User: The target is PqqD family protein, from Acidimicrobiia bacterium, and the binder is a nanobody, numbered sequentially along its chain.
Target sequence: MTKVGPTAEHLIETEVGGDISLYDPTSERVVVLNATASDIWRLCDGEQTLDEVIDLIAKAYDQRPDEIRPHVTTTIEQFREEGFLVS
Starting nanobody: QVQLQESGGGLVMTGGSLRLSCAVSGRTGDIFLVAWFRQAPGKEREFVSGMDWGDGNTYSADSVKDRFTISRDKTKNTVYLQMNSLKPEDTAVYYCAAAADIDYVNINKEEAYDYWGQGTQVTVSS

The predicted pose of the binder on its target:
Amino acid sequence: MTKVGPTAEHLIETEVGGDISLYDPTSERVVVLNATASDIWRLCDGEQTLDEVIDLIAKAYDQRPDEIRPHVTTTIEQFREEGFLVS
Amino acid sequence: QVQLQESGGGLVMTGGSLRLSCAVSGRTGDIFLVAWFRQAPGKEREFVSGMDWGDGNTYSADSVKDRFTISRDKTKNTVYLQMNSLKPEDTAVYYCAAAADIDYVNINKEEAYDYWGQGTQVTVSS
């Protein structure tokens, strides 16, 4: 079972008031995550599978896993495409 | 849909101050971030300052962070850009932009913003 994360070591994270911002010094860009993306990001710790992340997010948002699966999956794929995750 | 309307532009002397307003209307519940961009003649549009709509955190380009302040009235859908110590190089059309229905934003990239105002001219004379 492939684990999601951990997050890439080069990113500098800042969290004020709930939303996470990521500074990527390799590209000198600032990326701001909304509340949902921030919650998903916090679960990308290298200890949880995609299915476990989906279940946790579904529980936190009081929704069925099937309803939120496409959103969570797409977000994690986007994190990977951006180079934000090790795996 | 989200509509944005800038106001407050004008002519000001070097060292002066000006406050821009951006009225935000329409389906504002989906807004993630509101930002100001500017475009000087012959240049690409560049990020100036932005605000996370939910938590109120602000971000500013290094060139303006000591002089420009973004804010909003918490009871209104209006965003302000307070511009102090203006220089001739601040002369530009200033645009208000909003990112909505999106999970993350590279705040420096105009492509991340789906909604744009028509712009307001700021001219700083020496």
All structures here, and every gain, loss or tie in binding, are computed estimates rather than measurements. Trial 1 combines leucine 33 to isoleucine, isoleucine 107 to valine and asparagine 108 to histidine. Say what these mutations do to the interaction with the target.

Model: They are predicted to loosen it, so the starting design remains the running best. There, binder Leu33 in CDR1 rests against the target's Val32. In CDR3, Ile107 pairs backbone to backbone with the target's Val30 and covers its side chain, while Asn108 only grazes Glu28 and Arg29. The variant has no reliable modelled pose, so its new contacts are unknown. Valine's smaller surface at 107 may contribute, but the three changes can't be separated.

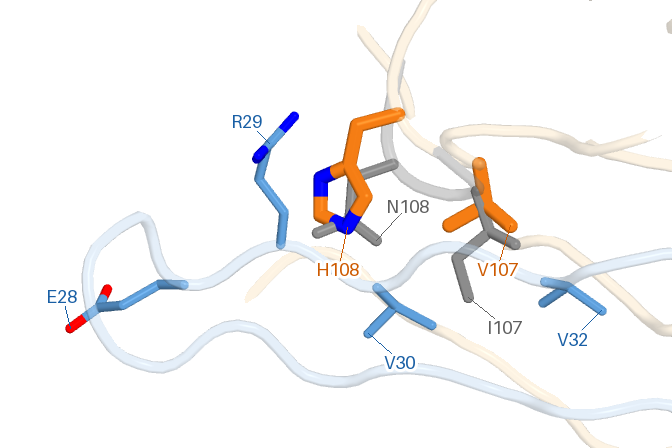
Isoleucine 107 to valine and asparagine 108 to histidine, with the old side chains gray, the new ones orange and the target's Glu28, Arg29, Val30 and Val32 blue. In every panel, a dashed line is a polar contact in that particular model; only those that persist from model to model count as bonds in the text.

User: Trial 2 is a single mutation in CDR3, asparagine 106 to proline. Tighter or looser binding?

Model: Much looser, by prediction, and the starting design stays in place. Asn106 lies against the target's Arg29 and Val31, between two binder residues, Val105 and Ile107, that pair with the target strand through their backbones. Proline stiffens the chain and has no backbone N-H, so it probably disturbs that pairing. The model doesn't settle on a pose that could confirm this.

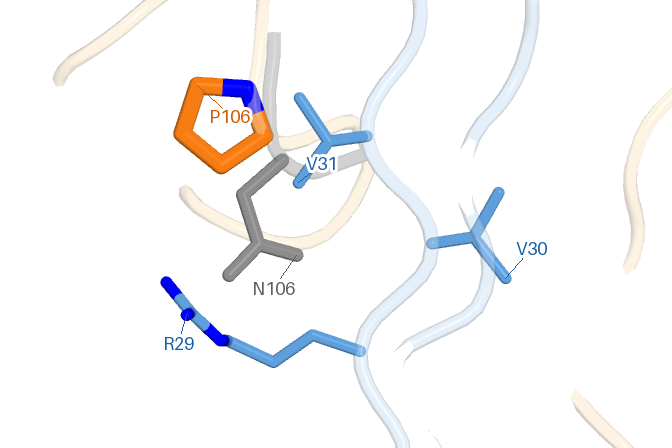
Asparagine 106 to proline, beside the target's Arg29, Val30 and Val31.

User: Trial 3 has aspartate 103 to glutamate, asparagine 106 to aspartate and isoleucine 107 to glutamate. Does this set help or hurt?

Model: It hurts badly in the predictions, and nothing is carried forward. Asp103 starts with a backbone pairing to the target's Asn34, plus side-chain hydrogen bonds to Asn34 and His71. Asn106 touches Arg29 and Val31, and Ile107 covers Val30. A charged glutamate in place of that isoleucine is a likely problem beside a valine, though no trial isolates it, and the variant's own contacts can't be read with confidence.

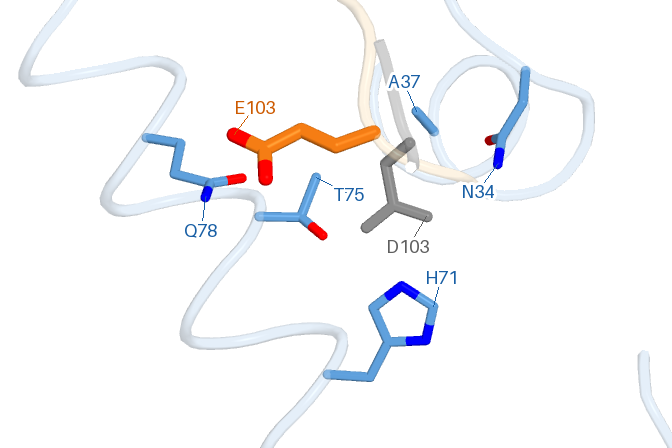
Aspartate 103 to glutamate, laid onto the earlier design's pose near the target's Asn34, Ala37, His71, Thr75 and Gln78.

User: If the binder carried leucine 33 to arginine, asparagine 106 to glycine and asparagine 108 to valine, as in trial 4, would its binding to the target get stronger?

Model: No, it is predicted to weaken greatly; the starting design is kept. Leu33 offers a greasy side chain to the target's Val32, and arginine would bring a positive charge there instead. Glycine at 106 has no side chain with which to cover Arg29 and Val31. Either could plausibly cost binding, but the set was tested whole and its pose is uncertain.

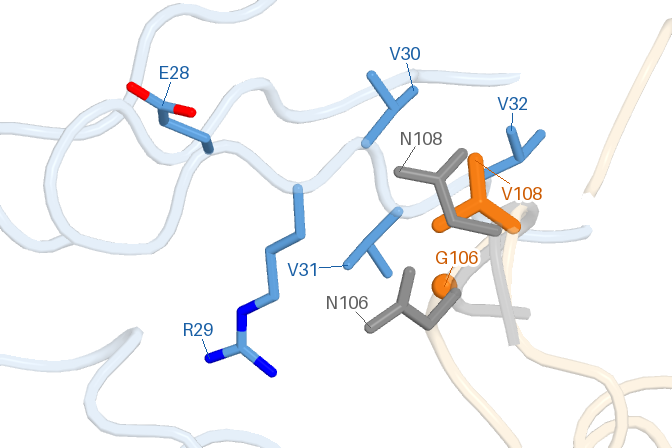
Asparagine 106 to glycine and asparagine 108 to valine, laid onto the earlier pose beside the target's Glu28, Arg29, Val30, Val31 and Val32.

User: Trial 5 takes aspartate 55 to serine and tyrosine 59 to leucine, both in CDR2, with isoleucine 107 to leucine. Classify the effect on binding to the target as increased, decreased, or unchanged.

Model: Decreased, by prediction, so none of the three is kept. Asp55 sits near the target's Asp19, an unfavorable pairing of like charges that serine would relieve. Tyr59, however, covers the target's Ser21 and Val32, and leucine gives up its ring and hydroxyl. That loss may outweigh the relief, but this is a guess: no dependable pose emerges and the mutations came together.

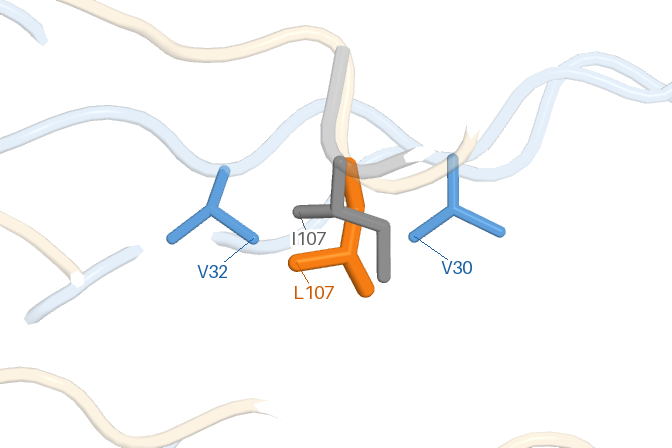
Isoleucine 107 to leucine, facing the target's Val30 and Val32.

User: Trial 6 is aspartate 103 to tryptophan. Would this variant bind the target less well than the running best?

Model: Yes, far less well, the model predicts, and Asp103 stays. Its small, charged side chain hydrogen-bonds to the target's Asn34 and His71. Tryptophan is much bulkier and mostly nonpolar, so it probably neither fits the space nor replaces those bonds. Its actual placement is unresolved.

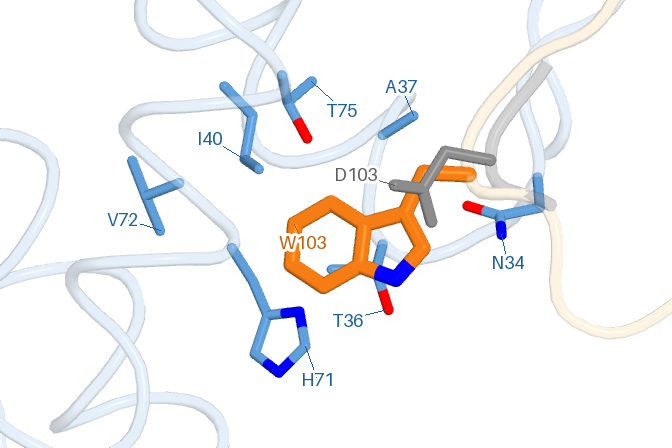
Aspartate 103 to tryptophan, near the target's Asn34, Thr36, Ala37, Ile40, His71, Val72 and Thr75.

User: Trial 7 puts a polar residue at the same place: aspartate 103 to glutamine. Say what it does to the interaction with the target.

Model: Nothing notable; the predicted interaction holds, and the starting design is retained. Gln103 keeps the backbone pairing with the target's Asn34 and the side-chain hydrogen bonds to Asn34 and His71. It adds one to Thr75 but no longer lies against Asn34. Preserved polar contacts probably explain the tie.

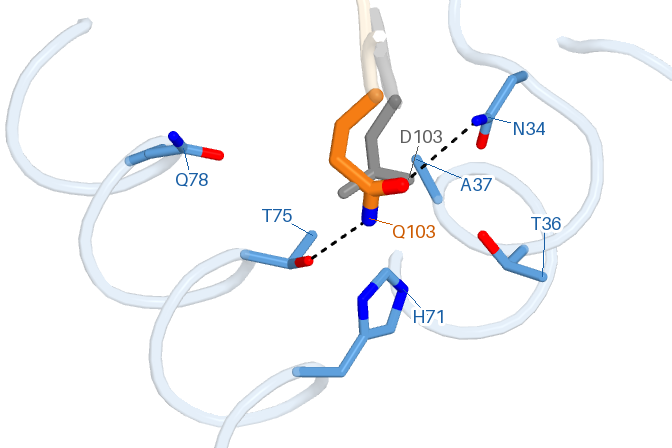
Aspartate 103 to glutamine, with the target's Asn34, Thr36, Ala37, His71, Thr75 and Gln78.

User: Trial 8 joins aspartate 55 to histidine, tyrosine 104 to asparagine and valine 105 to phenylalanine. Tighter or looser binding?

Model: Much looser, in the model's estimate; the running best is unchanged. Tyr104 reaches across the target's Val31, Leu33 and Gln78 to Glu82, with which it also hydrogen-bonds. Asparagine is too small to cover the same area, a likely cost. Val105, which pairs through its backbone with the target's Val32, changes too, so the blame can't be divided, and the new pose is unclear.

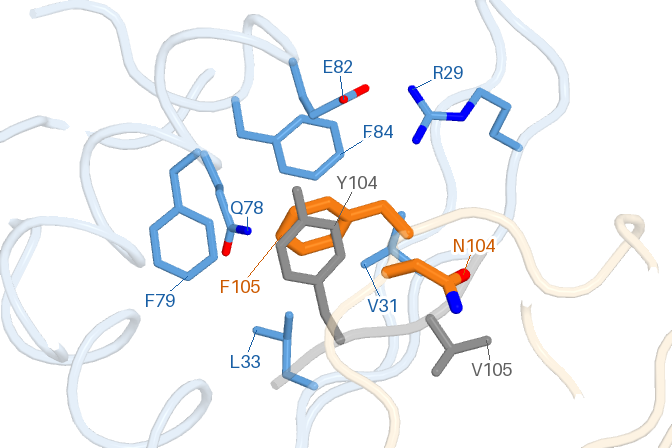
Tyrosine 104 to asparagine and valine 105 to phenylalanine, near the target's Arg29, Val31, Leu33, Gln78, Phe79, Glu82 and Phe84.

User: Trial 9 returns to 106 with asparagine 106 to threonine. Does it help or hurt?

Model: It helps, by a large predicted margin, and Thr106 joins the running best. Threonine touches the same target residues, Arg29 and Val31; its methyl group may suit the valine better than asparagine's amide does. Nearby, binder Asn108 now lies on Arg29 and Val30 and its side chain bonds to Val30's backbone. Yet Leu33, Asp55 and Tyr59 each lose a contact, so the contacts don't fully explain so large a gain.

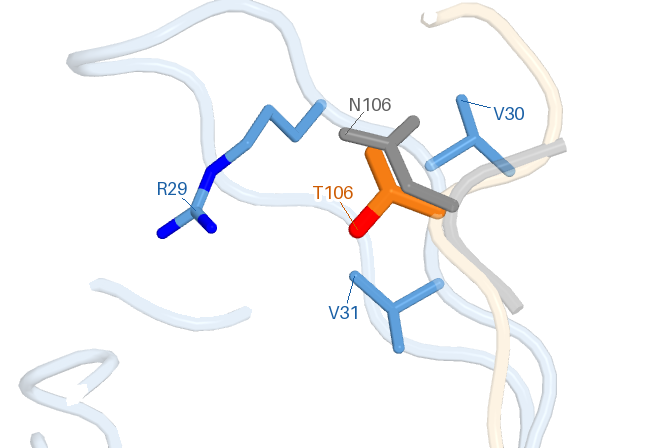
Asparagine 106 to threonine, beside the target's Arg29, Val30 and Val31.

User: Trial 10 builds on Thr106. If the binder carried tyrosine 104 to leucine, would its binding to the target get stronger?

Model: No, it is predicted to weaken, and Tyr104 stays. Leu104 still covers the target's Val31, Leu33 and Gln78 and gains Phe79, but loses both the contact and the hydrogen bond with Glu82. On this background, the lost polar bond probably costs more than the added greasy contact returns.

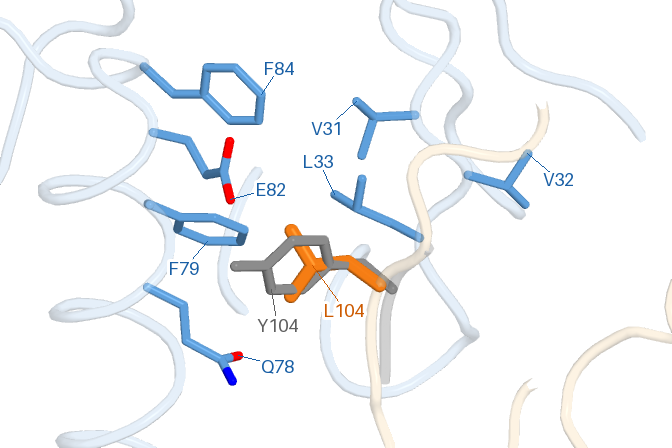
Tyrosine 104 to leucine, among the target's Val31, Val32, Leu33, Gln78, Phe79, Glu82 and Phe84.

User: Trial 11 is isoleucine 102 to alanine. Classify its effect on binding to the target as increased, decreased, or unchanged.

Model: Unchanged, as predicted, and the running best keeps Ile102. That side chain makes only marginal contact with the target's Asn34, and so does alanine, which is probably why trimming it matters little. Binder Tyr59 picks up a contact with Val30, without a clear benefit.

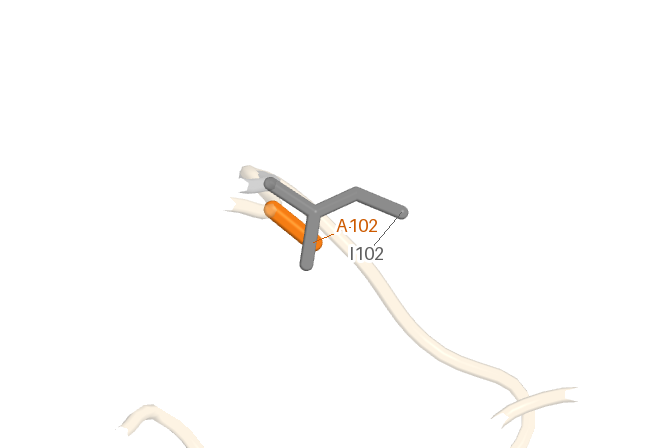
Isoleucine 102 to alanine, at a position with no target residue close enough to be drawn.

User: Trial 12 is aspartate 103 to alanine. Would this variant bind the target less well than the running best?

Model: Yes, far less well by prediction, so Asp103 is kept. Ala103 holds the backbone pairing with the target's Asn34 but loses the side-chain bonds to Asn34 and His71. Ile102 gains a backbone hydrogen bond to Asn34, which evidently doesn't compensate in the model. The missing polar side chain is the likely reason.

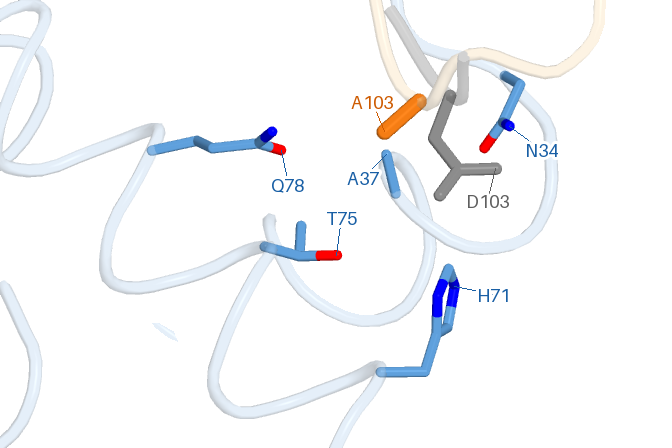
Aspartate 103 to alanine, near the target's Asn34, Ala37, His71, Thr75 and Gln78.

User: Trial 13 puts three of these together on the Thr106 design: isoleucine 102 to alanine, aspartate 103 to alanine and tyrosine 104 to leucine. Say what they do to the interaction with the target.

Model: Together they tighten it, the model predicts, and all three are carried forward. Ala103 still lacks the polar bonds, and Leu104 still lacks the one to Glu82. But Leu104 now touches the target's Phe84 as well as Val31, Leu33, Gln78 and Phe79, while Ala102 bonds to Asn34 through its backbone. Binder Leu33 and Tyr59 also regain contacts. The wider greasy contact may help, but why the set succeeds when none of its members gains alone isn't settled by the contacts.

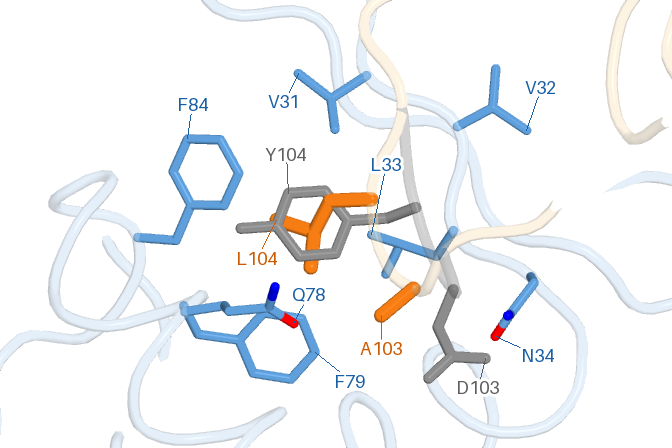
Aspartate 103 to alanine and tyrosine 104 to leucine, with the target's Val31, Val32, Leu33, Asn34, Gln78, Phe79 and Phe84.

User: Trial 14 changes the next residue along, valine 105 to tyrosine. Tighter or looser binding?

Model: Much looser, in the prediction, and Val105 remains. Tyr105 keeps the backbone pairing with the target's Val32 and even adds side-chain contact there. In exchange, binder Phe32 loses the target's Val32 and Leu33, and binder Leu33 loses Val32. The larger ring probably crowds out CDR1.

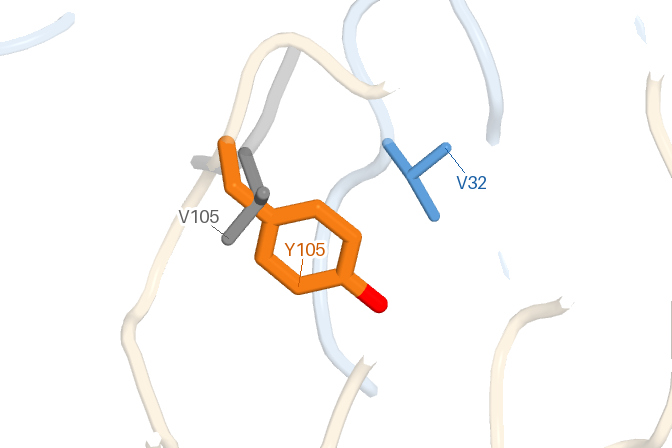
Valine 105 to tyrosine, beside the target's Val32.

User: Trial 15 has phenylalanine 32 to leucine, aspartate 55 to glutamate and aspartate 101 to glutamate. Does the set help or hurt?

Model: It hurts, by prediction, and the running best stands. Phe32 covers the target's Val32, Leu33 and Asn34; Leu32 only skims Asn34. Glu55 moves from Asp19's vicinity onto Gly17, and Glu101 keeps the hydrogen bond to Asn34 that Asp101 had. The shrunken CDR1 contact is the likeliest cause, though the mutations weren't separated.

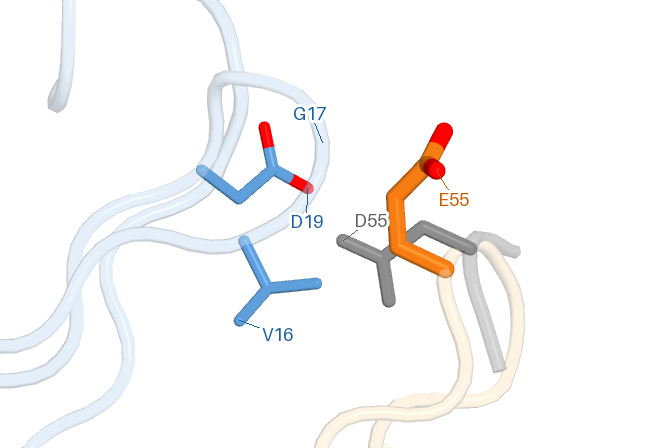
Aspartate 55 to glutamate, near the target's Val16, Gly17 and Asp19.

User: If the binder carried isoleucine 107 to tyrosine, trial 16, would its binding to the target get stronger?

Model: No, it is expected to weaken greatly, so Ile107 stays. Tyr107 reproduces the isoleucine's own contacts: backbone pairing with the target's Val30, and packing on Val30 and Val32. The losses are elsewhere, as binder Phe32 leaves Leu33, binder Leu33 leaves Val32 and Tyr59 leaves Ser21. The extra bulk may push these neighbors away.

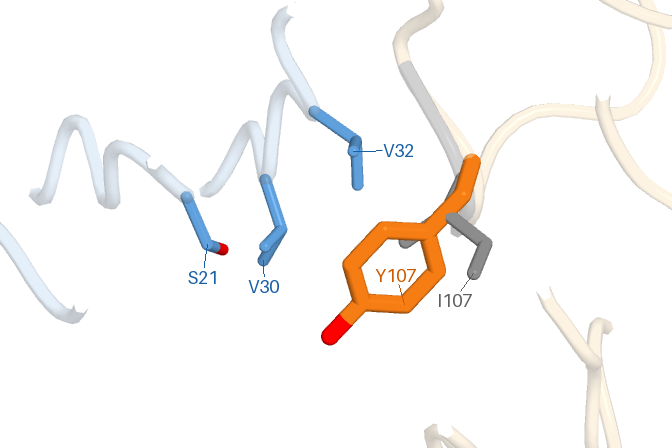
Isoleucine 107 to tyrosine, with the target's Ser21, Val30 and Val32.

User: Trial 17 combines aspartate 55 to serine, asparagine 57 to tryptophan and alanine 112 to aspartate. Classify the effect on binding to the target as increased, decreased, or unchanged.

Model: Increased, the model predicts, and all three join the running best. Ser55 removes the like charge near the target's Asp19 and touches Val16. Asn57 had bonded to Val16's backbone; Trp57 gives that up but spreads over Val16, Ser21, Val30 and Val32. Tyr59 and Asn108 lose some contacts, and residue 112 has no steady one either way. The broad aromatic surface probably helps, but the shares of Ser55 and Trp57 can't be told apart.

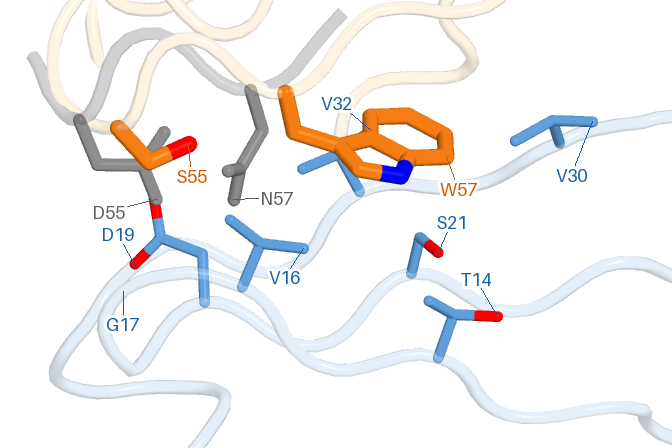
Aspartate 55 to serine and asparagine 57 to tryptophan, with the target's Thr14, Val16, Gly17, Asp19, Ser21, Val30 and Val32.

User: Which design stands as the overall best?

Model: The one from trial 17, predicted to bind far better than the start. It carries Ser55, Trp57, Ala102, Ala103, Leu104, Thr106 and Asp112.
Final nanobody: QVQLQESGGGLVMTGGSLRLSCAVSGRTGDIFLVAWFRQAPGKEREFVSGMDWGSGWTYSADSVKDRFTISRDKTKNTVYLQMNSLKPEDTAVYYCAAAADAALVTINKEEDYDYWGQGTQVTVSS

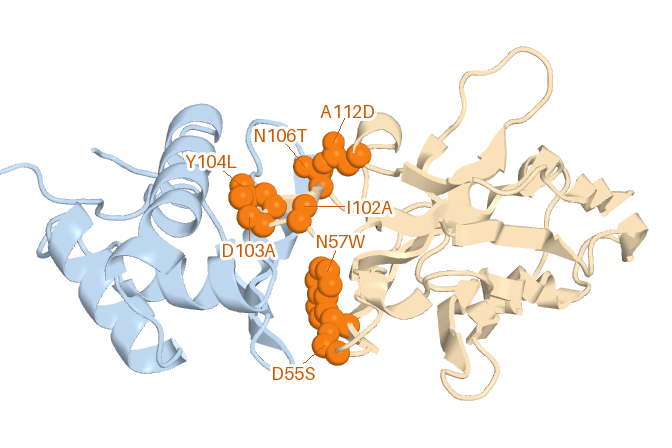
The whole final complex, target pale blue and binder pale orange, with the side chains that differ from the start as orange spheres.

User: So what does this target want from a binder?

Model: The predictions favor a CDR3 that runs along the target's strand from Arg29 to Leu33, pairing backbone to backbone. Val105 and Ile107 anchor it and should stay hydrophobic and modest in size, since tyrosine at either is predicted to be very costly. Position 106 favors threonine and not proline; glycine and aspartate failed there only in mixed sets.

Positions 103 and 104 depend on each other's company. With Tyr104, a polar Asp103 or Gln103 serves well, while alanine or tryptophan does not. With Ala102 and Ala103, Leu104 works against the target's Val31, Leu33, Phe79 and Phe84, so these are best changed as a set.

In CDR1, Phe32 and Leu33 seem worth keeping as hydrophobic cover for the target's Val32 and Leu33, though they were changed only alongside other residues. In CDR2, a broad aromatic at 57 over Val16, Ser21, Val30 and Val32, with an uncharged Ser55 near Asp19, is favored as a combination; serine 55 also appeared in a losing set. Avoid negative charge near Asp19, charged side chains facing the valines, and bulk in CDR3 that displaces CDR1.